Biochemist: The target is a hemerythrin domain-containing protein from Brevundimonas.

Target sequence: MSDPWTLAARQGLPPELSALCQSLPRARATDAQLSDLARFWLQMHDGFRRETAMMAAAASDLRAGRADARGFHDRALPVLAGFLQHLDGHHRIETGHYFPQFRRLDTRLQPALDLLDRDHDAIHAHLEALAATGNALHQAVRSGSPAADAALRLADTLDAAQTPLARHLDDEEDIVVPVLQRAGVG

Starting minibinder: LLSKDILDDEEFFKKYKKWYYYHGIVVALEERLEKNPDDTELRRRLKAAKKKYEQAKKEWQELIKEHLR

This is the structural model for those sequences.
Amino acid sequence: MSDPWTLAARQGLPPELSALCQSLPRARATDAQLSDLARFWLQMHDGFRRETAMMAAAASDLRAGRADARGFHDRALPVLAGFLQHLDGHHRIETGHYFPQFRRLDTRLQPALDLLDRDHDAIHAHLEALAATGNALHQAVRSGSPAADAALRLADTLDAAQTPLARHLDDEEDIVVPVLQRAGVG
Amino acid sequence: LLSKDILDDEEFFKKYKKWYYYHGIVVALEERLEKNPDDTELRRRLKAAKKKYEQAKKEWQELIKEHLR
């Protein structure tokens, strides 16, 4: 049977994890009360959201015939390159540096951090598909080959990544922001 | 330009991690300065840390541009 709490399926955090996160001190603070580290983290997540929205808008123009494959390439590929490297690097720092600290700080967080690590694996598969389809489009445009099919394949992989990424970013913020408010995290 | 190496790029990650490191130093120094606002040595250290933070940021941003050539 399919697991309703996989990244692809879930509509929010599992109830037990949601309850845990809501029980944490200052689970959601006003912007004026956020630590600089939490603010930095949220700013980066908002950047990822803006980048995906920019690429989605370019894909919408392609599908509507308002841009051809070359126009789509010129608009989307610079954003895609930065998005791929930035998000990959962000997840590596989380998994390698921050999540181990969070596990030591509060052992009750272990199942939530395990969920987020599995999300990172699922997101990485989306990033691989984006890199492959983006590269195919880039090579078609550079070689002067017909590029329309490659452009649509990239647009499809962008569409496939939208909901999983939004789910992950929202759920991660609910878990991580309260922890980032605590002294000694850094 | 979008080589298969755009993910798991160790050169990029080294510079990106350096940027995170200096962000943490800036945050720590700002907190100390709030407690000791007249400490000129803390102000000097904060200025130096911010410069390194901005330099590290510029370095990883330049690596992204190289994938687009």
């Amino acid at each position: 049977m399919s697991d309703p709490w996989t990244l692809a399926a879930r509509q929010g955090l599992p109830p037990e994890l949601s309850a845990l996160c809501q029980s944490l001190p200052r689970a959601r603070a006003t912007d004026a009360q956020l630590s600089d580290l939490a603010r930095f983290w949220l700013q980066m997540h908002d950047g990822f959201r803006r980048e995906t929205a920019m690429m989605a808008a370019a894909a919408s123009d392609l599908r509507a015939g308002r841009a051809d494959a070359r126009g789509f390439h010129d608009r989307a590929l610079p954003v895609l390159a930065g998005f791929l490297q930035h998000l990959d690097g962000h997840h590596r720092i989380e998994t390698g540096h921050y999540f181990p600290q969070f596990r030591r700080l509060d052992t009750r967080l272990q199942p939530a951090l395990d969920l987020l690590d599995r999300d990172h694996d699922a997101i990485h598969a989306h990033l691989e598909a984006l890199a492959a389809t983006g590269n195919a489009l880039h090579q078609a445009v550079r070689s002067g080959s017909p590029a329309a099919d490659a452009a649509l394949r990239l647009a499809d992989t962008l569409d496939a990544a939208q909901t999983p990424l939004a789910r992950h970013l929202d759920d991660e913020e609910d878990i991580v922001v309260p922890v980032l408010q605590r002294a000694g995290v850094g | 330009l979008l080589s298969k190496d755009i993910l798991d790029d160790e050169e990029f990650f080294k510079k990106y991690k350096k940027w995170y490191y200096y962000h943490g130093i800036v945050v720590a120094l700002e907190e100390r300065l709030e407690k000791n606002p007249d400490d000129t040595e803390l102000r000097r250290r904060l200025k130096a840390a911010k410069k390194k933070y901005e330099q590290a940021k510029k370095e990883w941003q330049e690596l992204i541009k190289e994938h687009l050539r």

Structural biologist: All the structures and binding effects here are computed predictions, not measurements.

Biochemist: What does L7M do?

Structural biologist: It comes out behind in the prediction. Leu7, in the binder's first helix, nestles against target Leu84, Asp88, His124, Leu127 and Glu128. With methionine, the model cannot place the binder reliably, which suggests that this spot prefers a compact, branched side chain to a flexible one.

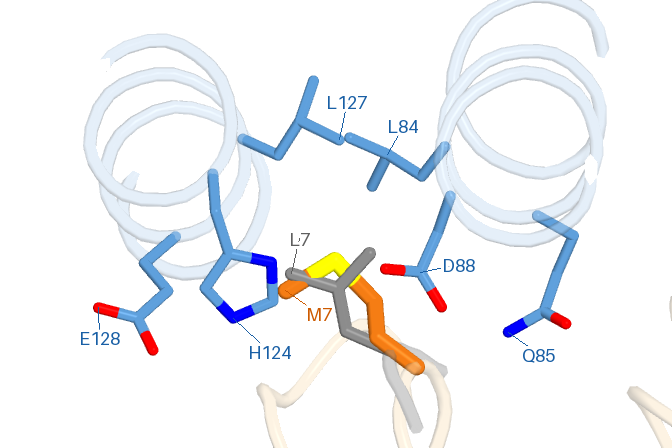
L7M beside target Leu84, His124 and Leu127, with the old side chain gray, the new one orange and target residues blue. These views use one predicted model apiece and draw its polar contacts as dashes; the text counts only contacts that most of the models share.

Biochemist: And Y20H?

Structural biologist: It is predicted to be tolerated, with no clear gain, so the template stays. Tyr20, in the second helix, touches target Phe40, Met44, Ile93 and Tyr98 and hydrogen-bonds to His90. The smaller histidine keeps only Ile93 and Tyr98, but a new hydrogen bond to Tyr98 may compensate.

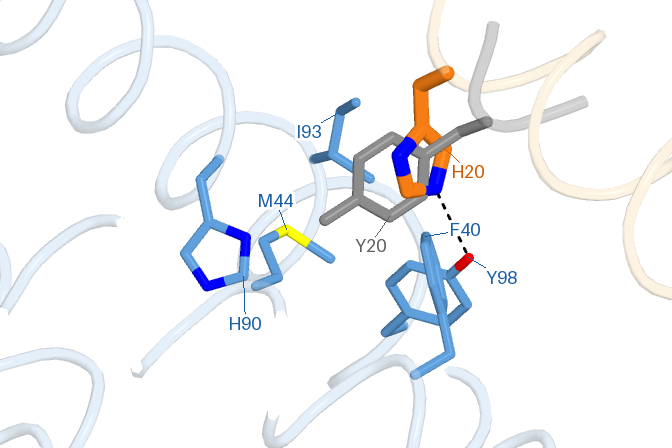
Y20H with target Phe40, Met44, His90, Ile93 and Tyr98.

Biochemist: How does L2I/D9L/F12M/I64K fare?

Structural biologist: Predicted binding is far weaker, with no dependable placement. In the template, Leu2 and Ile64 flank target Ala81, while Asp9, Phe12 and Ile64 meet target Gln85. Burying a lysine there could be costly, but no single change can be blamed.

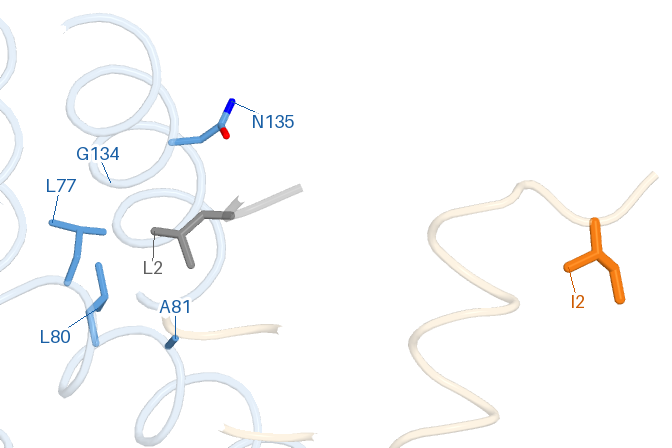
L2I, overlaid on the template's pose, near target Leu77, Ala81 and Asn135.

Biochemist: What about Y16W/E30D?

Structural biologist: That pair ranks worse. Tyr16 lies against target His86, Gly89, His90 and Ile93, hydrogen-bonding to His86. Tryptophan reaches Met44 as well but loses that bond, while the shorter Asp30 withdraws from the like-charged target Asp36. I suspect the bulkier ring, though it is not isolated.

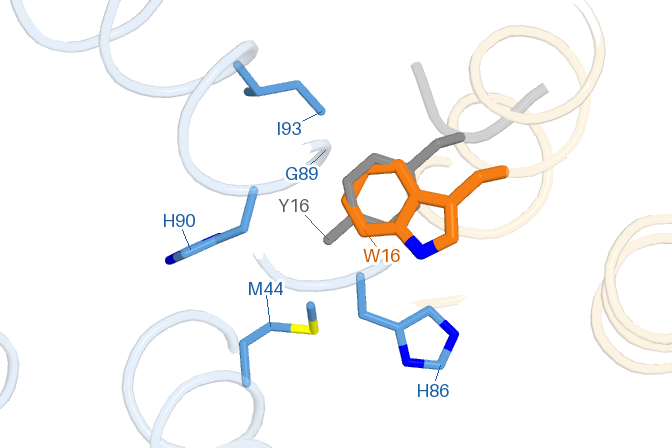
Y16W with target Met44, His86, Gly89, His90 and Ile93.

Biochemist: Next is F12H/F13E/Y20I/R69S.

Structural biologist: By the model, this is much less likely to bind, and its position is unresolved. Phe13 normally covers target Gly89, Arg92 and Ile93. Removing both it and Tyr20 plausibly strips the aromatic cover from around Ile93, though the other changes may contribute.

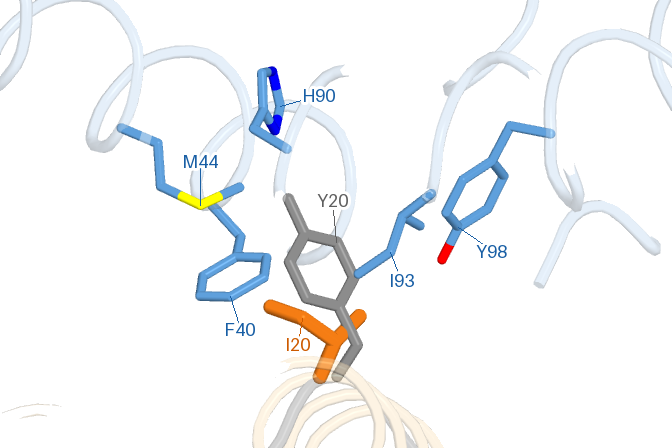
Y20I, overlaid on the template's pose, near target Phe40, Met44 and Ile93.

Biochemist: What happens with Y16T?

Structural biologist: Predicted binding is weaker. Threonine keeps target Gly89 and Ile93 and hydrogen-bonds to Gln85, but no longer rests against His86 and His90. Tyrosine's flat ring probably fits this surface better than the smaller or larger alternative.

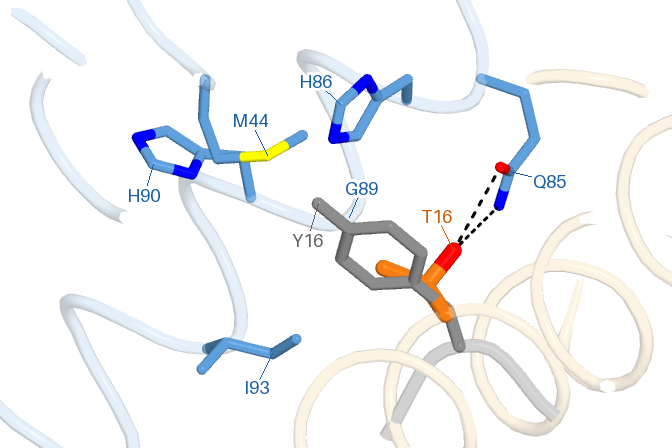
Y16T with target Gln85, His86, Gly89, His90 and Ile93.

Biochemist: And L7I/E10R/Y16W/Y20F?

Structural biologist: It falls far behind in the prediction, without a trustworthy complex. Binder Glu10 forms a salt bridge with target Arg92, which an arginine would be expected to repel. Leu7 also changes shape and both tyrosines lose their hydroxyls, so several causes are possible.

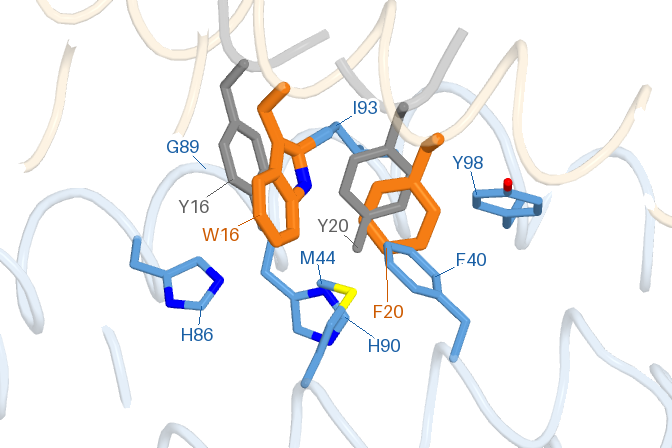
Y20F and Y16W with target Phe40, His86, His90 and Tyr98.

Biochemist: What does L7Y/E30Y give?

Structural biologist: A far worse ranking, and no settled binding mode. Tyrosine may be too large for Leu7's niche between target Leu84 and Leu127, although the new ring at binder position 30, near target Asp36, could also matter.

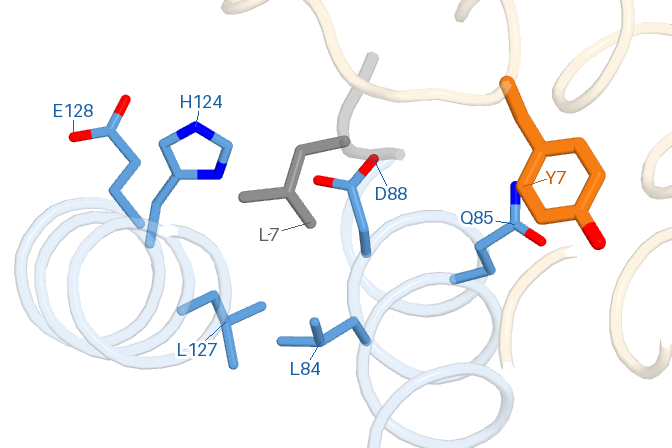
L7Y, overlaid on the template's pose, near target Leu84, His124 and Leu127.

Biochemist: How about F13L/Y20G?

Structural biologist: It is predicted to be damaging. The binder sits differently, with Leu13 against target His97 instead of Gly89, Arg92 and Ile93, and Gly20 only grazing Phe40. The two rings together seem to hold the second helix in register.

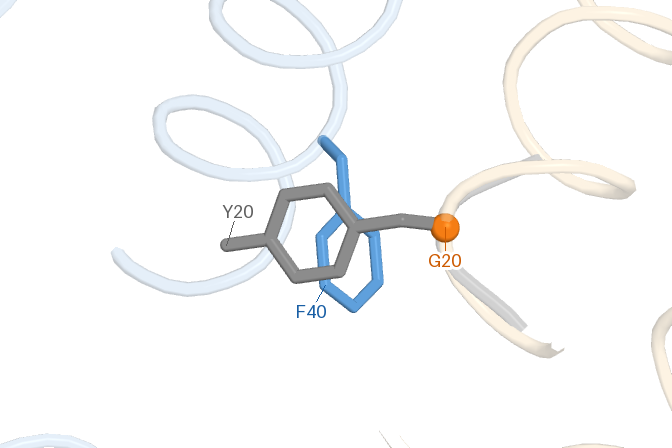
Y20G near target Phe40, with the old binder overlaid on the new pose.

Biochemist: Then S3L/F13E/H23F/R69Y?

Structural biologist: Binding is predicted to be much weaker, and the placement is uncertain. Ser3 only brushes target Asn135 in the template, whereas His23 meets Leu37 and Phe40, and Arg69 makes a backbone hydrogen bond with Arg142. Putting a charge in place of Phe13 is one suspect.

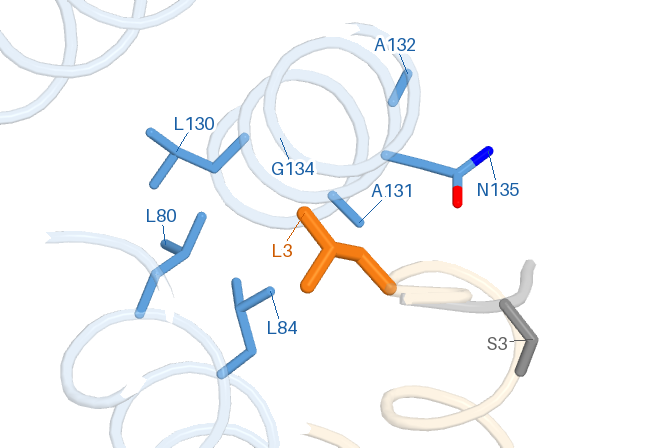
S3L, overlaid on the template's pose, near target Leu80, Leu84 and Asn135.

Biochemist: What comes of K4L/F12A?

Structural biologist: It comes out ahead in the prediction and becomes the template. Binder position 4 has no steady contact before or after. Ala12 still touches target Gln85, which now also meets binder Tyr16 and hydrogen-bonds to Trp60. Binder Asp8 also leaves the like-charged target Asp88. Removing the ring may let its neighbors settle closer, but neither change is isolated.

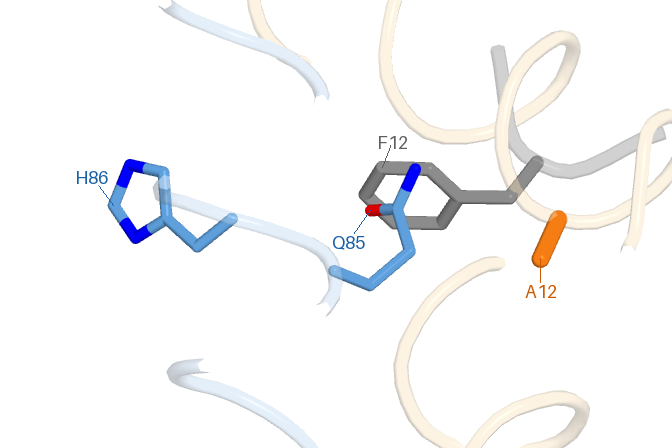
F12A with target Gln85 and His86.

Biochemist: And F13Q in this round?

Structural biologist: The model finds it less likely to bind. Glutamine loses Phe13's hold on target Gly89, Arg92 and Ile93, and binder Ile6 and Leu7 slip off target Leu84. A broad nonpolar face seems to be needed at position 13.

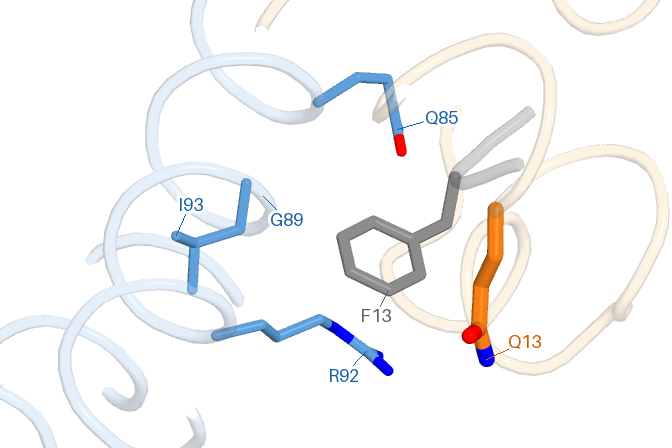
F13Q with target Gln85, Gly89, Arg92 and Ile93.

Biochemist: What about G24K?

Structural biologist: It is predicted to be advantageous and is carried forward. Gly24, in the second helix, hardly reaches target Phe40. Lysine lays its hydrocarbon stem along Leu37 and Phe40 and hydrogen-bonds to Tyr98. Filling that space apparently outweighs the hydrogen bonds that binder Tyr16 and Tyr20 lose to the target histidines.

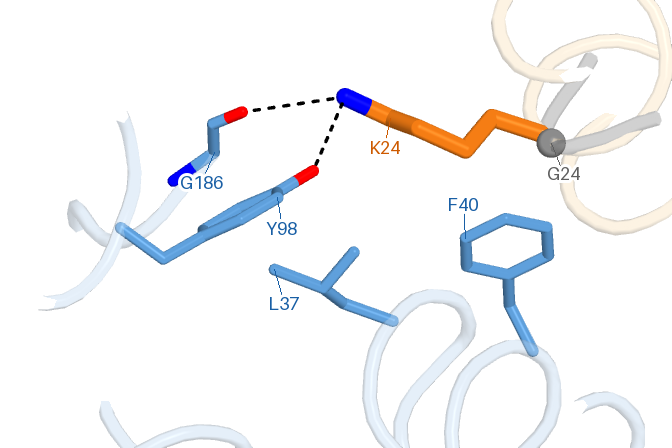
G24K with target Leu37, Phe40 and Tyr98.

Biochemist: How does E31R do?

Structural biologist: It ranks about level, so the template keeps Glu31 and its salt bridge to target Arg39. Arginine puts like charges together there, but hydrogen-bonds to the backbone of target Ala32 and Leu34. Those effects may cancel.

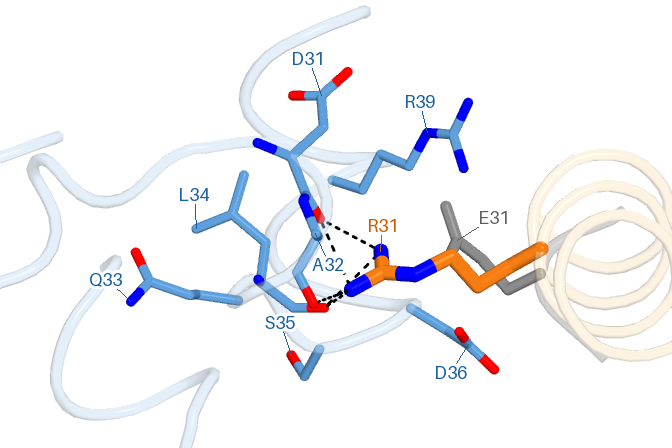
E31R with target Ala32, Leu34, Asp36 and Arg39.

Biochemist: And E10I?

Structural biologist: The prediction marks it as severely damaging, with no reliable docking. Isoleucine cannot replace Glu10's salt bridge to target Arg92. Since this is the only change, that charge pair looks important.

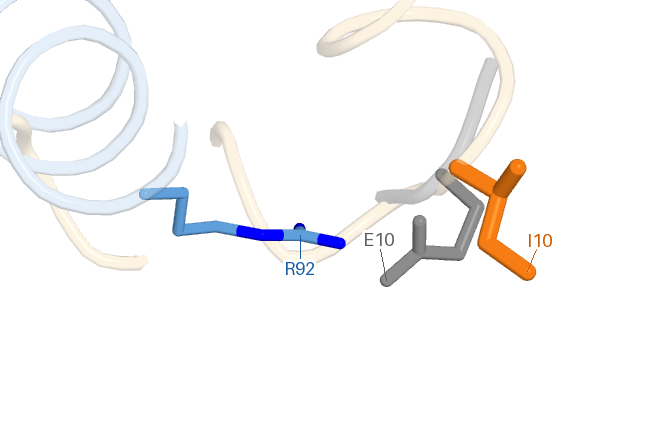
E10I, overlaid on the template's pose, beside target Arg92.

Biochemist: What does S3L/E31R/I64V/H67Y do?

Structural biologist: Predicted binding is stronger, and this becomes the template. Where Ser3 only skims the surface, Leu3 settles among target Leu80, Ala81, Leu84, Gly134 and Asn135, displacing binder Leu4 from the latter two. Arg31 bonds to the backbone of target Asp31, Ala32 and Leu34. In the third helix, Val64 keeps target Ala81 but loses Gln85, and Tyr67 just reaches His138.

E31R alone made no clear difference, so Leu3 filling a nonpolar patch is a plausible contributor. It is never isolated, however, and did not rescue the earlier combination containing F13E.

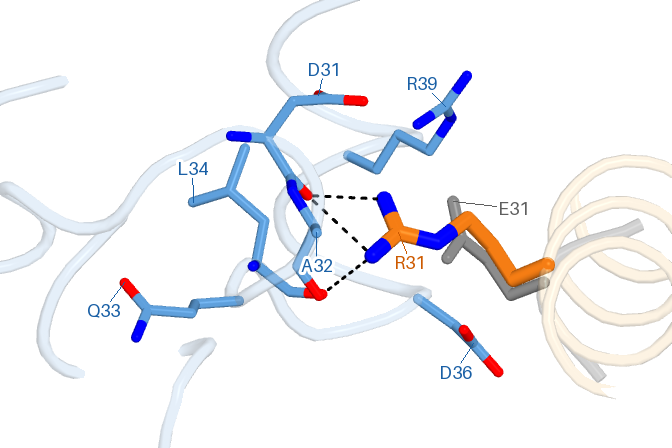
E31R with target Asp31, Ala32, Leu34 and Arg39.

Biochemist: How about L2A/Y16R/E34S/R69Y?

Structural biologist: It ranks far worse, and the model finds no convincing arrangement. Binder Leu2 touches target Asn135, Glu34 has no steady partner, and Arg69 bonds through backbone to His138 and Arg142. Replacing Tyr16's ring with a flexible cation beside target His86 and His90 is a likely, unproven culprit.

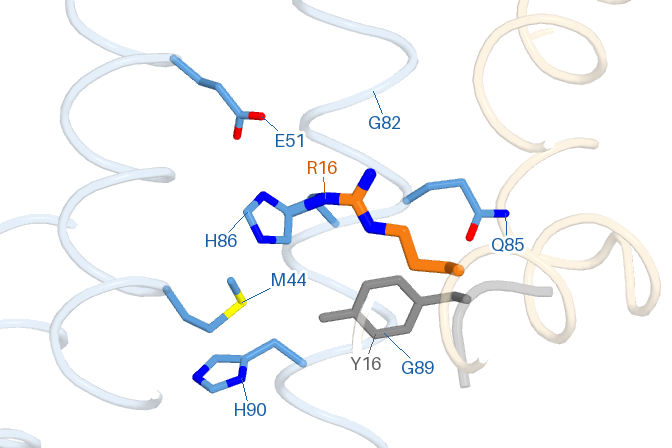
Y16R with target Gln85, His86, Gly89 and His90.

Biochemist: And Y20H/K65M?

Structural biologist: This comes out far behind in the prediction, with no secure placement. Tyr20 spans target Phe40, Met44, Ile93 and Tyr98, while binder Lys65 has no steady contact. Y20H was tolerated in the starting design, so the contacts do not explain this. The altered template or Met65 could be responsible.

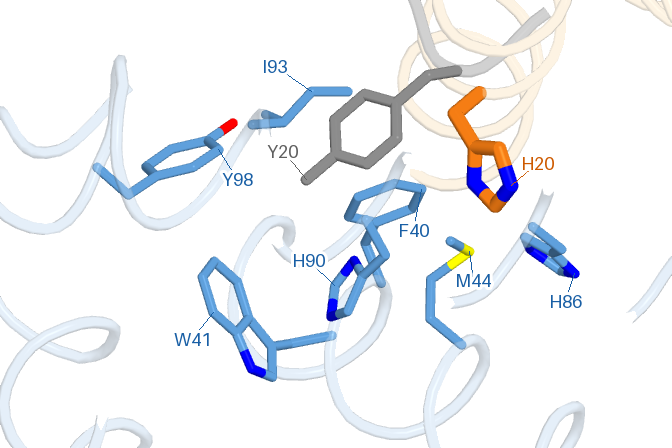
Y20H, overlaid on the template's pose, near target Phe40, Met44, Ile93 and Tyr98.

Biochemist: Which design is best overall?

Structural biologist: The one carrying S3L/K4L/F12A/G24K/E31R/I64V/H67Y. It ranks far better than the start, with a confidently predicted interface.

Final sequence: LLLLDILDDEEAFKKYKKWYYYHKIVVALERRLEKNPDDTELRRRLKAAKKKYEQAKKEWQELVKEYLR

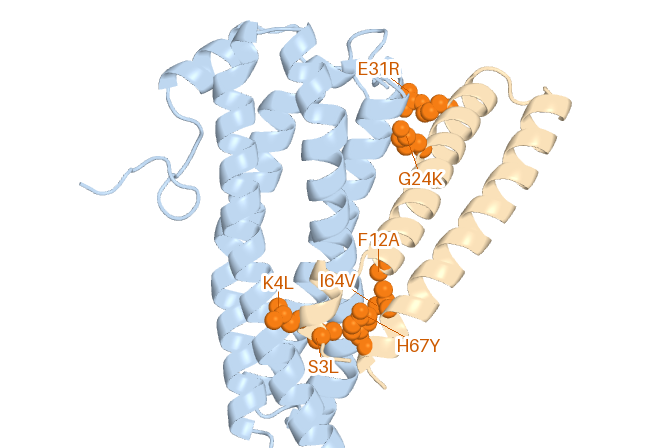
The whole final complex, with the target pale blue, the binder pale orange and side chains that differ from the start as orange spheres.

Biochemist: So what does this target want from a binder?

Structural biologist: The predictions favor leucines at binder positions 3 and 7 around target Leu84, and glutamate at 10 opposite Arg92. They favor an aromatic stripe of Phe13, Tyr16 and Tyr20 running from target His86 past Ile93 to Phe40, extended by lysine at 24, whose stem meets Phe40 and whose tip reaches Tyr98. A small residue at 12 appears to suit Trp60's approach to target Gln85, though evidence for positions 3 and 12 comes only from combined changes.

They argue against replacing Leu7, removing the negative charge at 10, putting a polar residue at 13 or resizing Tyr16. Shrinking Tyr20 looks risky, as histidine is tolerated there in only one setting.